# Shaping a nanobody against a HigA family antitoxin

The target is a HigA family addiction module antitoxin from Xanthocytophaga, or possibly one domain of it.

Target sequence: MQKMTIHPGLIIKSYLTQGQISSSFAAQKMGMHASQFCDILNGKRDLNSRVALLLEQEFGYSARELMHLQAEYDLEKERSLLTKQGLLP

Starting nanobody: EVQLVESGGGLVQAGGSLRLSCVASGINISNKLLAWYRQPPGNERDWVATIIFAATFYADSVKGRFTVSRDNAKNTLYLQMNSLEPEDTATYYCWDFKTEIWGQGTLVTVSS

Co-folded model of the target and the binder:
Amino acid sequence: MQKMTIHPGLIIKSYLTQGQISSSFAAQKMGMHASQFCDILNGKRDLNSRVALLLEQEFGYSARELMHLQAEYDLEKERSLLTKQGLLP
Amino acid sequence: EVQLVESGGGLVQAGGSLRLSCVASGINISNKLLAWYRQPPGNERDWVATIIFAATFYADSVKGRFTVSRDNAKNTLYLQMNSLEPEDTATYYCWDFKTEIWGQGTLVTVSS
């Protein structure tokens, strides 16, 4: 079964694009290093609750929904690994 | 209160095209994360496509052949399916991420 496997960073990128907000400007507003934020947006780094809350504070994006997306992404990634190892059906 | 109603399914020849519709009520779809899923006969439900604002995302098996879109004025989500293959035979469902509500599904059968 294929589940939705969209890293929340790609969703955040779509939010920023909709608002015509550059990633560098967003990182600056959030007090983050641009490289760390870009890694999240490109799916190279997990979204954590701190970043989700900063996104909500600065831009109004739902931290709850974003963390839910990260949780679903993590579960599906790990389920696939465990199934290949025979630890899950 | 919240309802999603799919339509547009039917029998189509391989290589053909079909457009599915999902009419929403009880929610405004303009700023929602919405998705299409499909359930092949005897199998579990598989993700097909997701839309949020102007951004779209697709499962590898449908990328380049299917296009998800929406008409905010009609509160309707669409799935344009081109170059259909027998493996695309399934019941297609629309889904709202926030409410986790599913539609009733619309059957698409692709004959060889």
């Amino acid at each position: 079964m294929q589940k939705m496997t969209i890293h929340p960073g790609l969703i955040i990128k779509s939010y920023l694009t909709q608002g015509q907000i550059s990633s560098s400007f967003a990182a600056q507003k959030m007090g983050m290093h641009a490289s760390q934020f870009c890694d999240i947006l490109n799916g190279k780094r997990d979204l954590n609750s701190r970043v989700a809350l900063l996104l909500e504070q600065e831009f109004g994006y739902s931290a709850r929904e974003l963390m839910h997306l990260q949780a679903e992404y993590d579960l599906e990634k790990e389920r696939s690994l465990l199934t290949k190892q025979g630890l899950l059906p | 209160e919240v309802q999603l109603v799919e339509s547009g399914g039917g029998l189509v020849q391989a290589g053909g095209s079909l457009r599915l519709s999902c009419v929403a009520s009880g929610i405004n779809i303009s700023n929602k994360l919405l998705a299409w899923y499909r359930q092949p006969p005897g199998n579990e439900r598989d993700w097909v496509a997701t839309i949020i604002f102007a951004a779209t995302f697709y499962a590898d098996s449908v990328k380049g052949r299917f296009t998800v879109s929406r008409d905010n004025a009609k509160n309707t989500l669409y799935l344009q399916m081109n170059s259909l293959e027998p493996e695309d035979t399934a019941t297609y469902y629309c889904w709202d991420f926030k409410t986790e509500i599913w539609g009733q599904g619309t059957l698409v059968t692709v004959s060889s």

The site spans the target's N-terminal loop (Q2 to I6), a helical stretch including L10, I11, Y15 and Q18, and another including R64, E65, H68, L69 and E72. Numbering is sequential along each chain and follows no antibody scheme.

Structures and outcomes alike come from computational prediction, not from an assay. Each candidate makes replacements in the template, the best binder so far, and is compared with it.

## 1. I52M and F97H

The binder's I52, in CDR2, rests against target Y15, while F97, in CDR3, lies across target E65, H68 and L69. Replacing both is expected to hurt badly. The model finds no reliable placement for the binder. The smaller, more polar histidine may cover L69 poorly, but either replacement could be responsible.

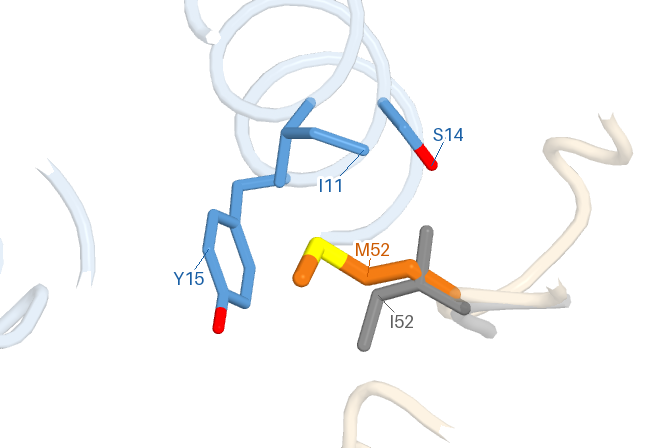
I52M near target I11, S14 and Y15, with the old side chain gray, the new one orange and target residues blue. These views use one predicted model apiece and draw its polar contacts as dashes; the text counts only contacts that most of the models share.

## 2. I52T and F53P

Binder I52 touches target Y15, and its neighbor F53 reaches both Y15 and Q18. This pair is expected to hurt severely, and the complex cannot be modelled with confidence. Both new side chains are smaller, so this template may depend on the lost packing.

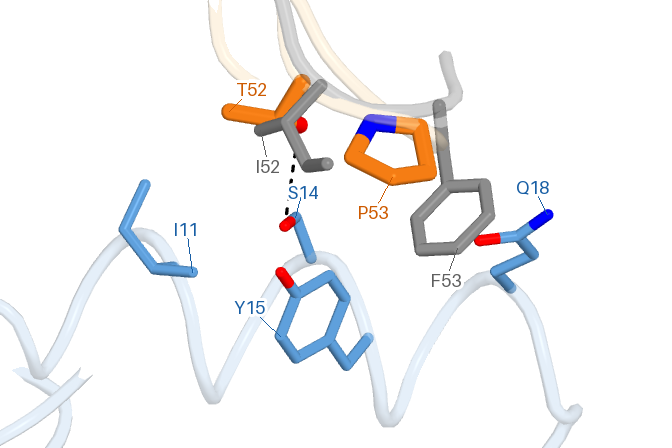
I52T and F53P with target I11, S14, Y15 and Q18.

## 3. W95M and K98S

In CDR3, W95 only grazes target M4, and K98 only grazes target E65. The replacements are expected to help, and the candidate becomes the template.

M95 has no consistent target contact, and S98 still just brushes E65. Target M4 now meets binder F97 instead of L33. Direct contacts explain little here, though trimming two large side chains may let CDR3 settle differently.

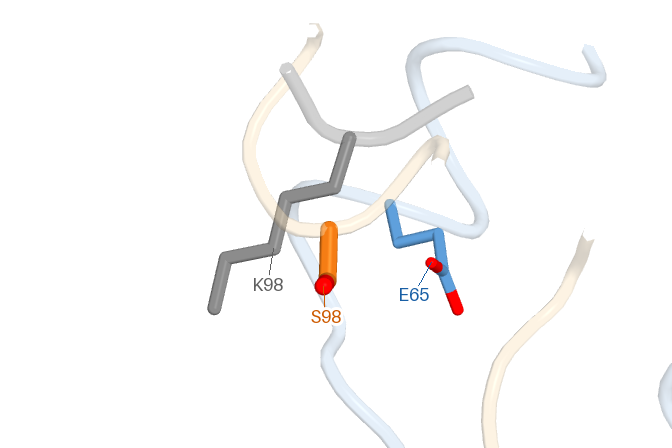
K98S beside target E65.

## 4. T50M and F57D

Binder T50 contacts target M4 and I6, and F57 covers target I6, L10 and I11. Changing them is expected to hurt considerably. M50 keeps the threonine's partners, but D57 reaches only I6, although binder I52 picks up I11. A carboxylate is costly to bury, so it probably suits this hydrophobic patch poorly. The methionine's share is unknown.

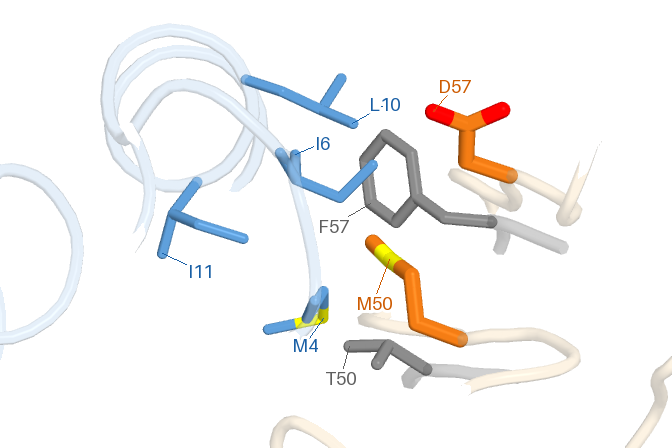
T50M and F57D with target M4, I6, L10 and I11.

## 5. I52T and F53P

The pair from candidate 2 returns, now alongside M95 and S98. Here binder I52 touches target S14 and Y15, and F53 touches Y15 and Q18. This time the pair is expected to help, and it is carried forward.

The binder shifts. T52 meets target I11 and Y15, and P53 stays on Y15. Backbone hydrogen bonds form between binder L33 and target E65, and between binder W47 and target K3, while some packing on target I6, L10 and L69 is lost. The smaller residues may permit a fit available only after the CDR3 changes. A replacement's value can depend on its background.

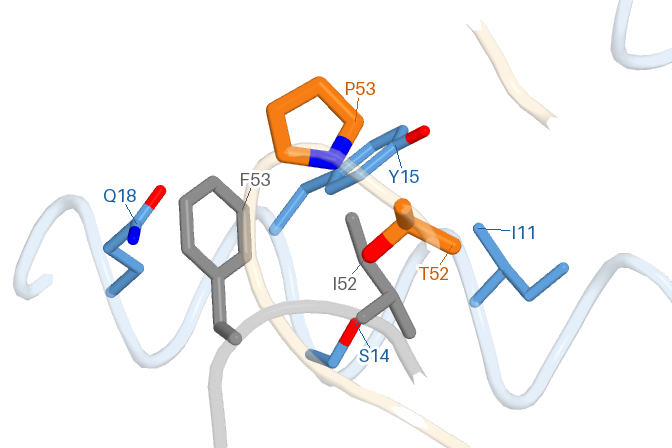
I52T and F53P among target I11, S14, Y15 and Q18.

## 6. A54Y and F97L

Binder A54 sits against target Y15 and Q18. F97 contacts target E65, H68 and L69, and its backbone hydrogen-bonds to H68. The candidate is expected to hurt substantially.

Y54 finds no new partners, and L97 loses both the E65 contact and the hydrogen bond. Binder M95 and E100 gain contacts with H68, but W47's backbone bond to target K3 disappears. Leucine may be a poor substitute for a flat ring, though the added bulk at 54 could also matter.

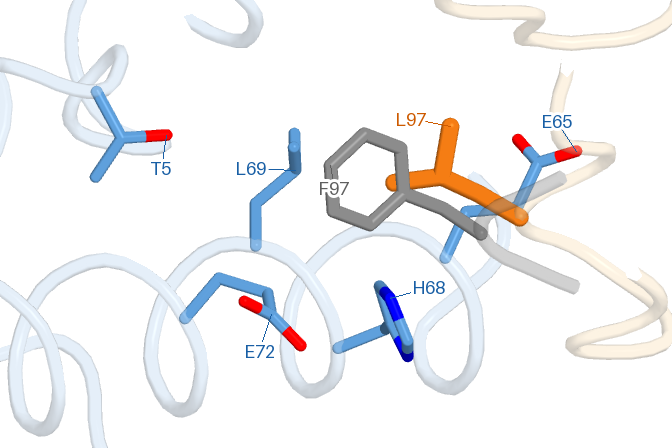
F97L with target T5, E65, H68, L69 and E72.

## 7. S98D and E100L

Binder S98 touches target E65 and makes a backbone hydrogen bond to target R64, while E100 leans on target H68. Together the replacements are expected to help, giving a new template.

D98 keeps serine's contacts and adds a salt bridge to R64 and a backbone bond to H68. L100 stays against H68. Removing a negative charge near the target's glutamates may contribute, as may the new bonds, but the two replacements cannot be separated.

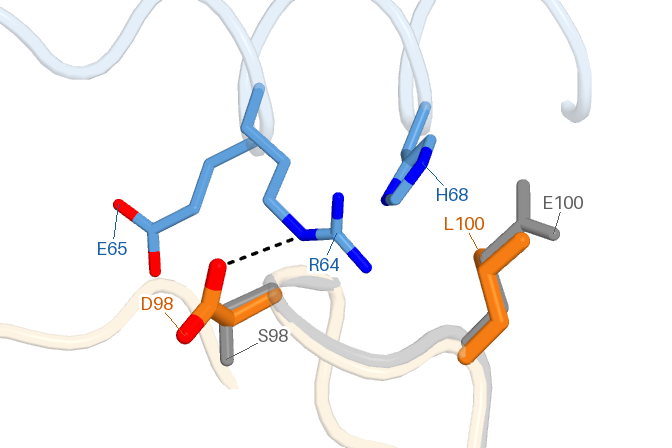
S98D and E100L with target R64, E65 and H68.

## 8. D98N and L100D

Binder D98 holds the salt bridge to target R64 and backbone bonds to R64 and H68, and L100 touches H68. Moving the acid from 98 to 100 is expected to hurt sharply.

N98 loses the salt bridge and the H68 bond. D100 hydrogen-bonds to H68 but lies close to target E72, where like charges plausibly repel. Binder Y37 also loses its hydrogen bond to target E76, and a new salt bridge from binder D46 to target K3 does not compensate.

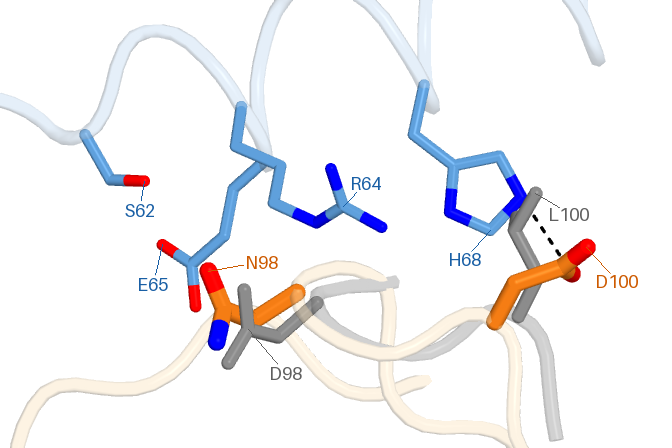
D98N and L100D with target S62, R64, E65 and H68.

## 9. L33I and T50D

In CDR1, L33 contacts target I11 and E65, with a backbone bond to the latter. Binder T50 lightly brushes target T5 and I11. These replacements are expected to hurt greatly, leaving no trustworthy binding mode. Isoleucine's branch near the backbone may disturb the bond, or aspartate may be unwelcome beside I11.

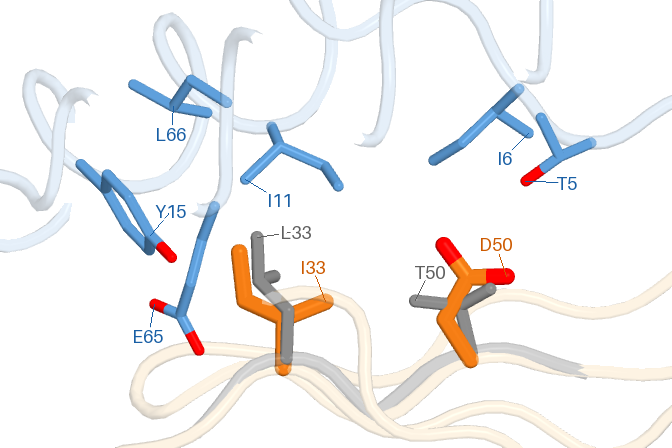
L33I and T50D, overlaid on the template's pose, with target T5, I6, I11, Y15, E65 and L66.

## 10. K32N and F57S

Binder K32 has only a glancing contact with target E65, whereas F57 rests on target I6 and I11. The pair is expected to hurt heavily. The binder's position becomes uncertain, perhaps because a small, polar serine leaves both isoleucines uncovered. K32N may contribute too.

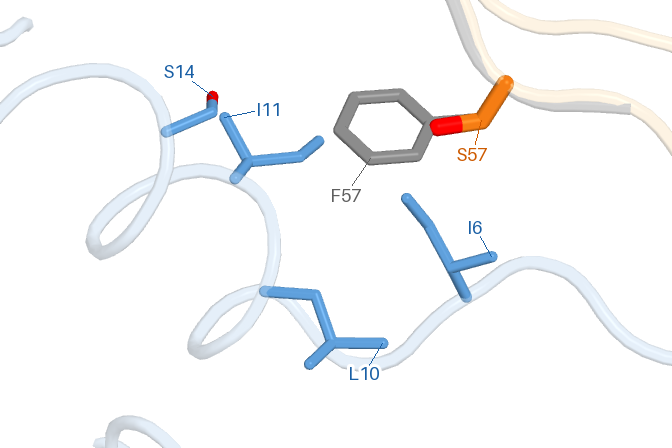
F57S, overlaid on the template's pose, with target I6, L10, I11 and S14.

## 11. F57W and F97L

Binder F57 covers target I6 and I11, and F97 lies against target H68, L69 and E72, with its backbone bonded to H68. Exchanging both is expected to hurt badly, and no dependable complex emerges. Both new residues are hydrophobic, which suggests that shape also matters at one or both positions.

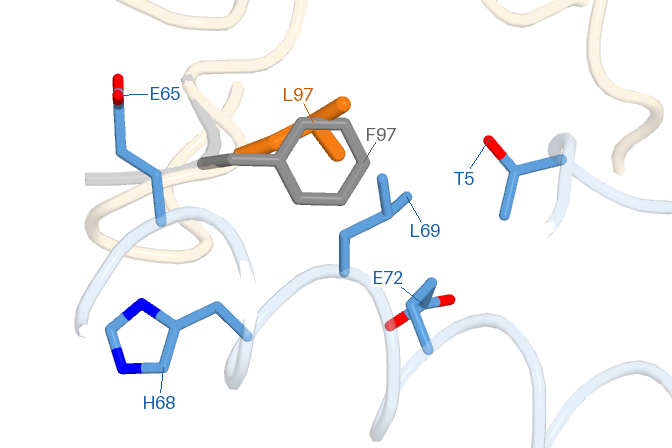
F97L, overlaid on the template's pose, with target T5, E65, H68, L69 and E72.

## 12. D98P and L100Y

Binder D98 bonds to target R64 and H68 and touches E65, while L100 sits on H68. This candidate is expected to hurt markedly.

P98 retains only the E65 contact. Proline has no amide hydrogen and restricts the backbone, which may explain the lost hydrogen bonds. Y100 keeps H68 and bonds to target E72, but despite this and some new packing elsewhere, binder Y37 loses target E76 and W47 loses target M4.

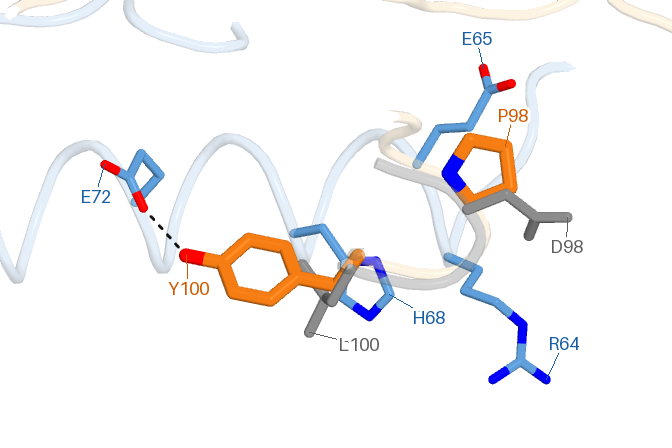
D98P and L100Y with target R64, E65, H68 and E72.

## 13. K32R and D98Y

Binder K32 skims target E65, and D98 pairs its charge with target R64. The replacements are expected to make little difference, so the template stays.

R32 remains marginal. Y98 gives up the salt bridge but lies against R64 and E65 and keeps both backbone bonds, while binder P53 gains a backbone bond to target Q18. The charge at 98 therefore seems dispensable.

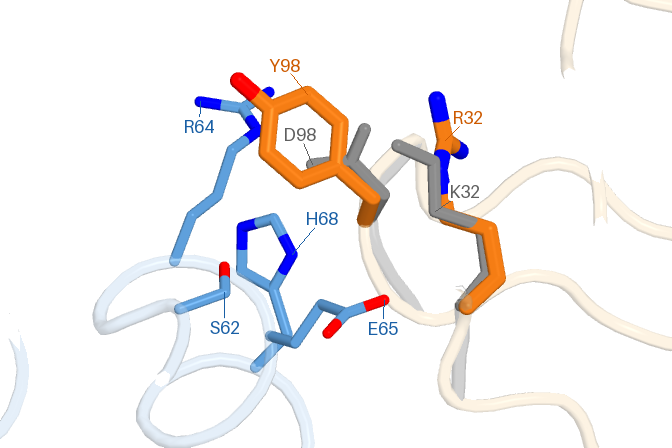
K32R and D98Y with target S62, R64, E65 and H68.

## 14. K32L and D98L

Again the replaced residues are binder K32, at the fringe of target E65, and D98, bonded to target R64 and H68. Two leucines are expected to hurt a great deal.

L32 now grazes target Q18 and L98 meets target Y15, while binder Y37's bond to target E76 is gone. These different partners suggest that the binder has reoriented, perhaps because leucine offers nothing to the charged surface around R64 and E65.

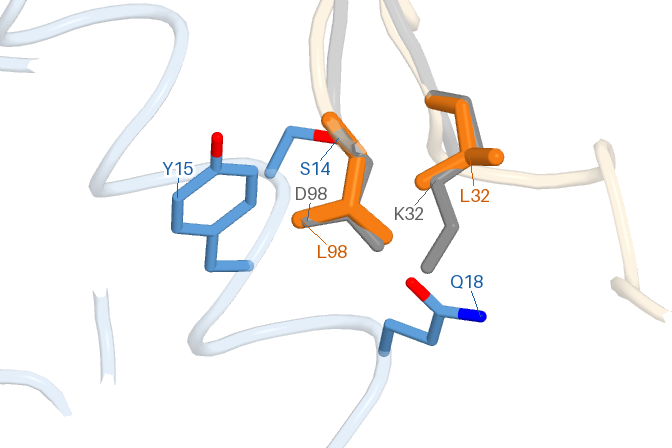
K32L and D98L with target S14, Y15 and Q18, the template overlaid on the new pose.

## 15. F97Y and D98G

Binder F97 spans target H68, L69 and E72, and D98 engages target R64, E65 and H68. The pair is expected to neither help nor hurt appreciably, and is not kept.

Y97 preserves the phenylalanine's contacts and adds a hydrogen bond to target T5. G98 keeps only the backbone bond to R64. Either the tyrosine offsets the losses, or the side chain at 98 matters little.

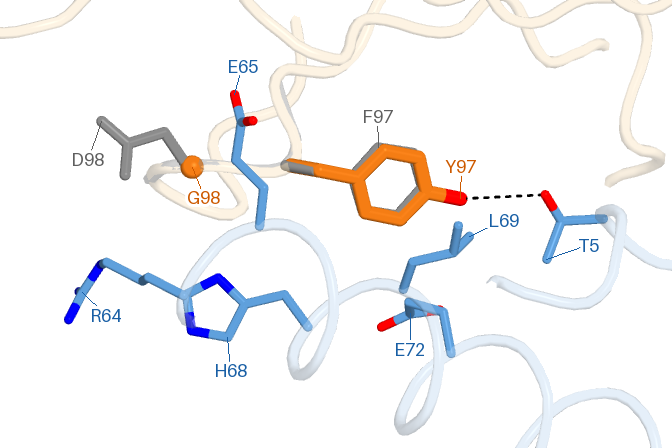
F97Y and D98G with target T5, R64, E65, H68, L69 and E72.

## 16. A54P and D98R

Binder A54 nestles against target S14, Y15 and Q18, and D98 forms its salt bridge with target R64. Replacing them is expected to hurt strongly.

P54 keeps the same partners, and R98 keeps both backbone bonds, so the contacts explain little. Arginine beside R64 may be unfavorable, or a second consecutive proline may strain CDR2.

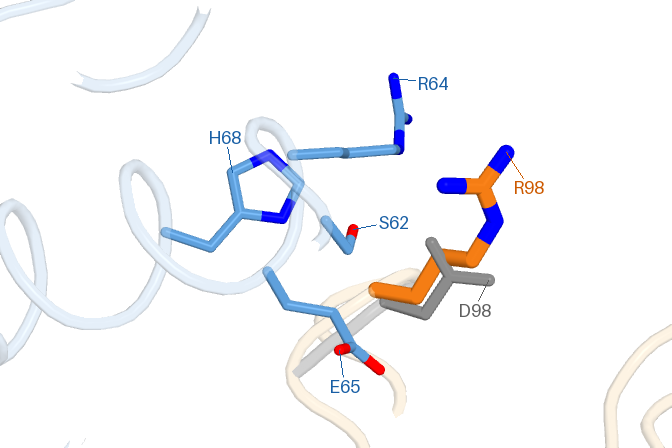
D98R with target S62, R64, E65 and H68.

## 17. T50V and F57G

Binder T50 makes faint contact with target T5 and I11, and F57 lies over target I6 and I11. This combination is expected to hurt severely, with no convincing placement of the binder. Valine is close to threonine in size, so losing the whole ring at 57 is the likelier cause.

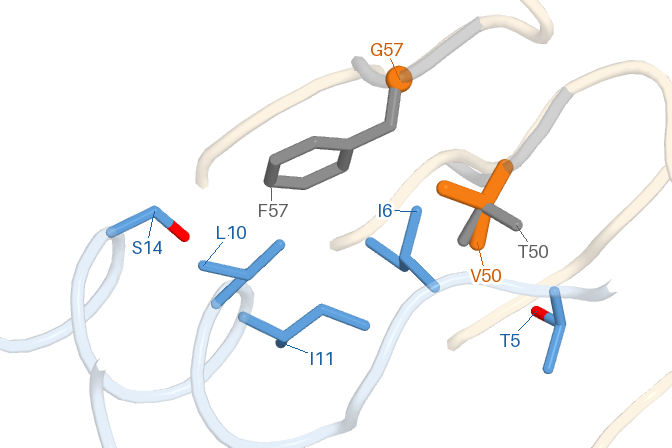
T50V and F57G, overlaid on the template's pose, with target T5, I6, L10, I11 and S14.

## 18. F97L and D98F

Binder F97 rests on target H68, L69 and E72, next to D98 and its bonds to R64 and H68. The replacements are expected to hurt badly, and the model cannot settle on a complex. Since tyrosine was tolerated at 98 and every candidate carrying F97L fares poorly, suspicion falls mainly on the leucine.

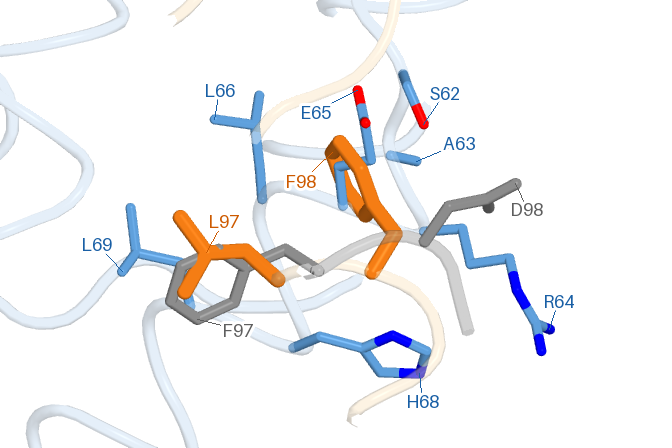
F97L and D98F, overlaid on the template's pose, with target S62, A63, R64, E65, L66, H68 and L69.

## What this target wants from a binder

The best design is candidate 7, carrying I52T, F53P, W95M, K98S followed by S98D, and E100L. Its interface is modelled with confidence, and it is predicted to bind far better than the starting nanobody.

Final sequence: EVQLVESGGGLVQAGGSLRLSCVASGINISNKLLAWYRQPPGNERDWVATITPAATFYADSVKGRFTVSRDNAKNTLYLQMNSLEPEDTATYYCMDFDTLIWGQGTLVTVSS

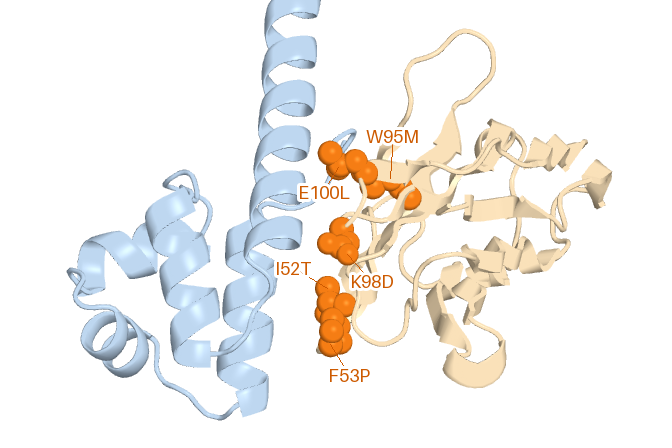
The final complex, with the target pale blue, the binder pale orange and side chains that differ from the start as orange spheres.

Because replacements always come in pairs, the lessons for single positions are inferences. The predictions favor two aromatic anchors on the binder: phenylalanine at 57 over target I6 and I11, and phenylalanine or tyrosine at 97 against target H68, L69 and E72. Every other residue tried at either position belongs to a much poorer candidate.

They also favor compact T52, P53 and A54 around target Y15, though the first two help only once CDR3 has changed. The best design keeps hydrogen bonds from binder L33 to target E65, W47 to K3 and Y37 to E76. Position 98 appears to need a backbone bond to target R64 more than a particular charge, since aspartate, tyrosine and glycine all occur in comparable designs. At 100, the favored residue is an uncharged leucine against target H68.

The predictions argue against acids at binder position 100 near target E72 or on the hydrophobic patch around target I11, against proline, leucine or arginine at 98, and against assuming that a replacement behaves the same way in every template.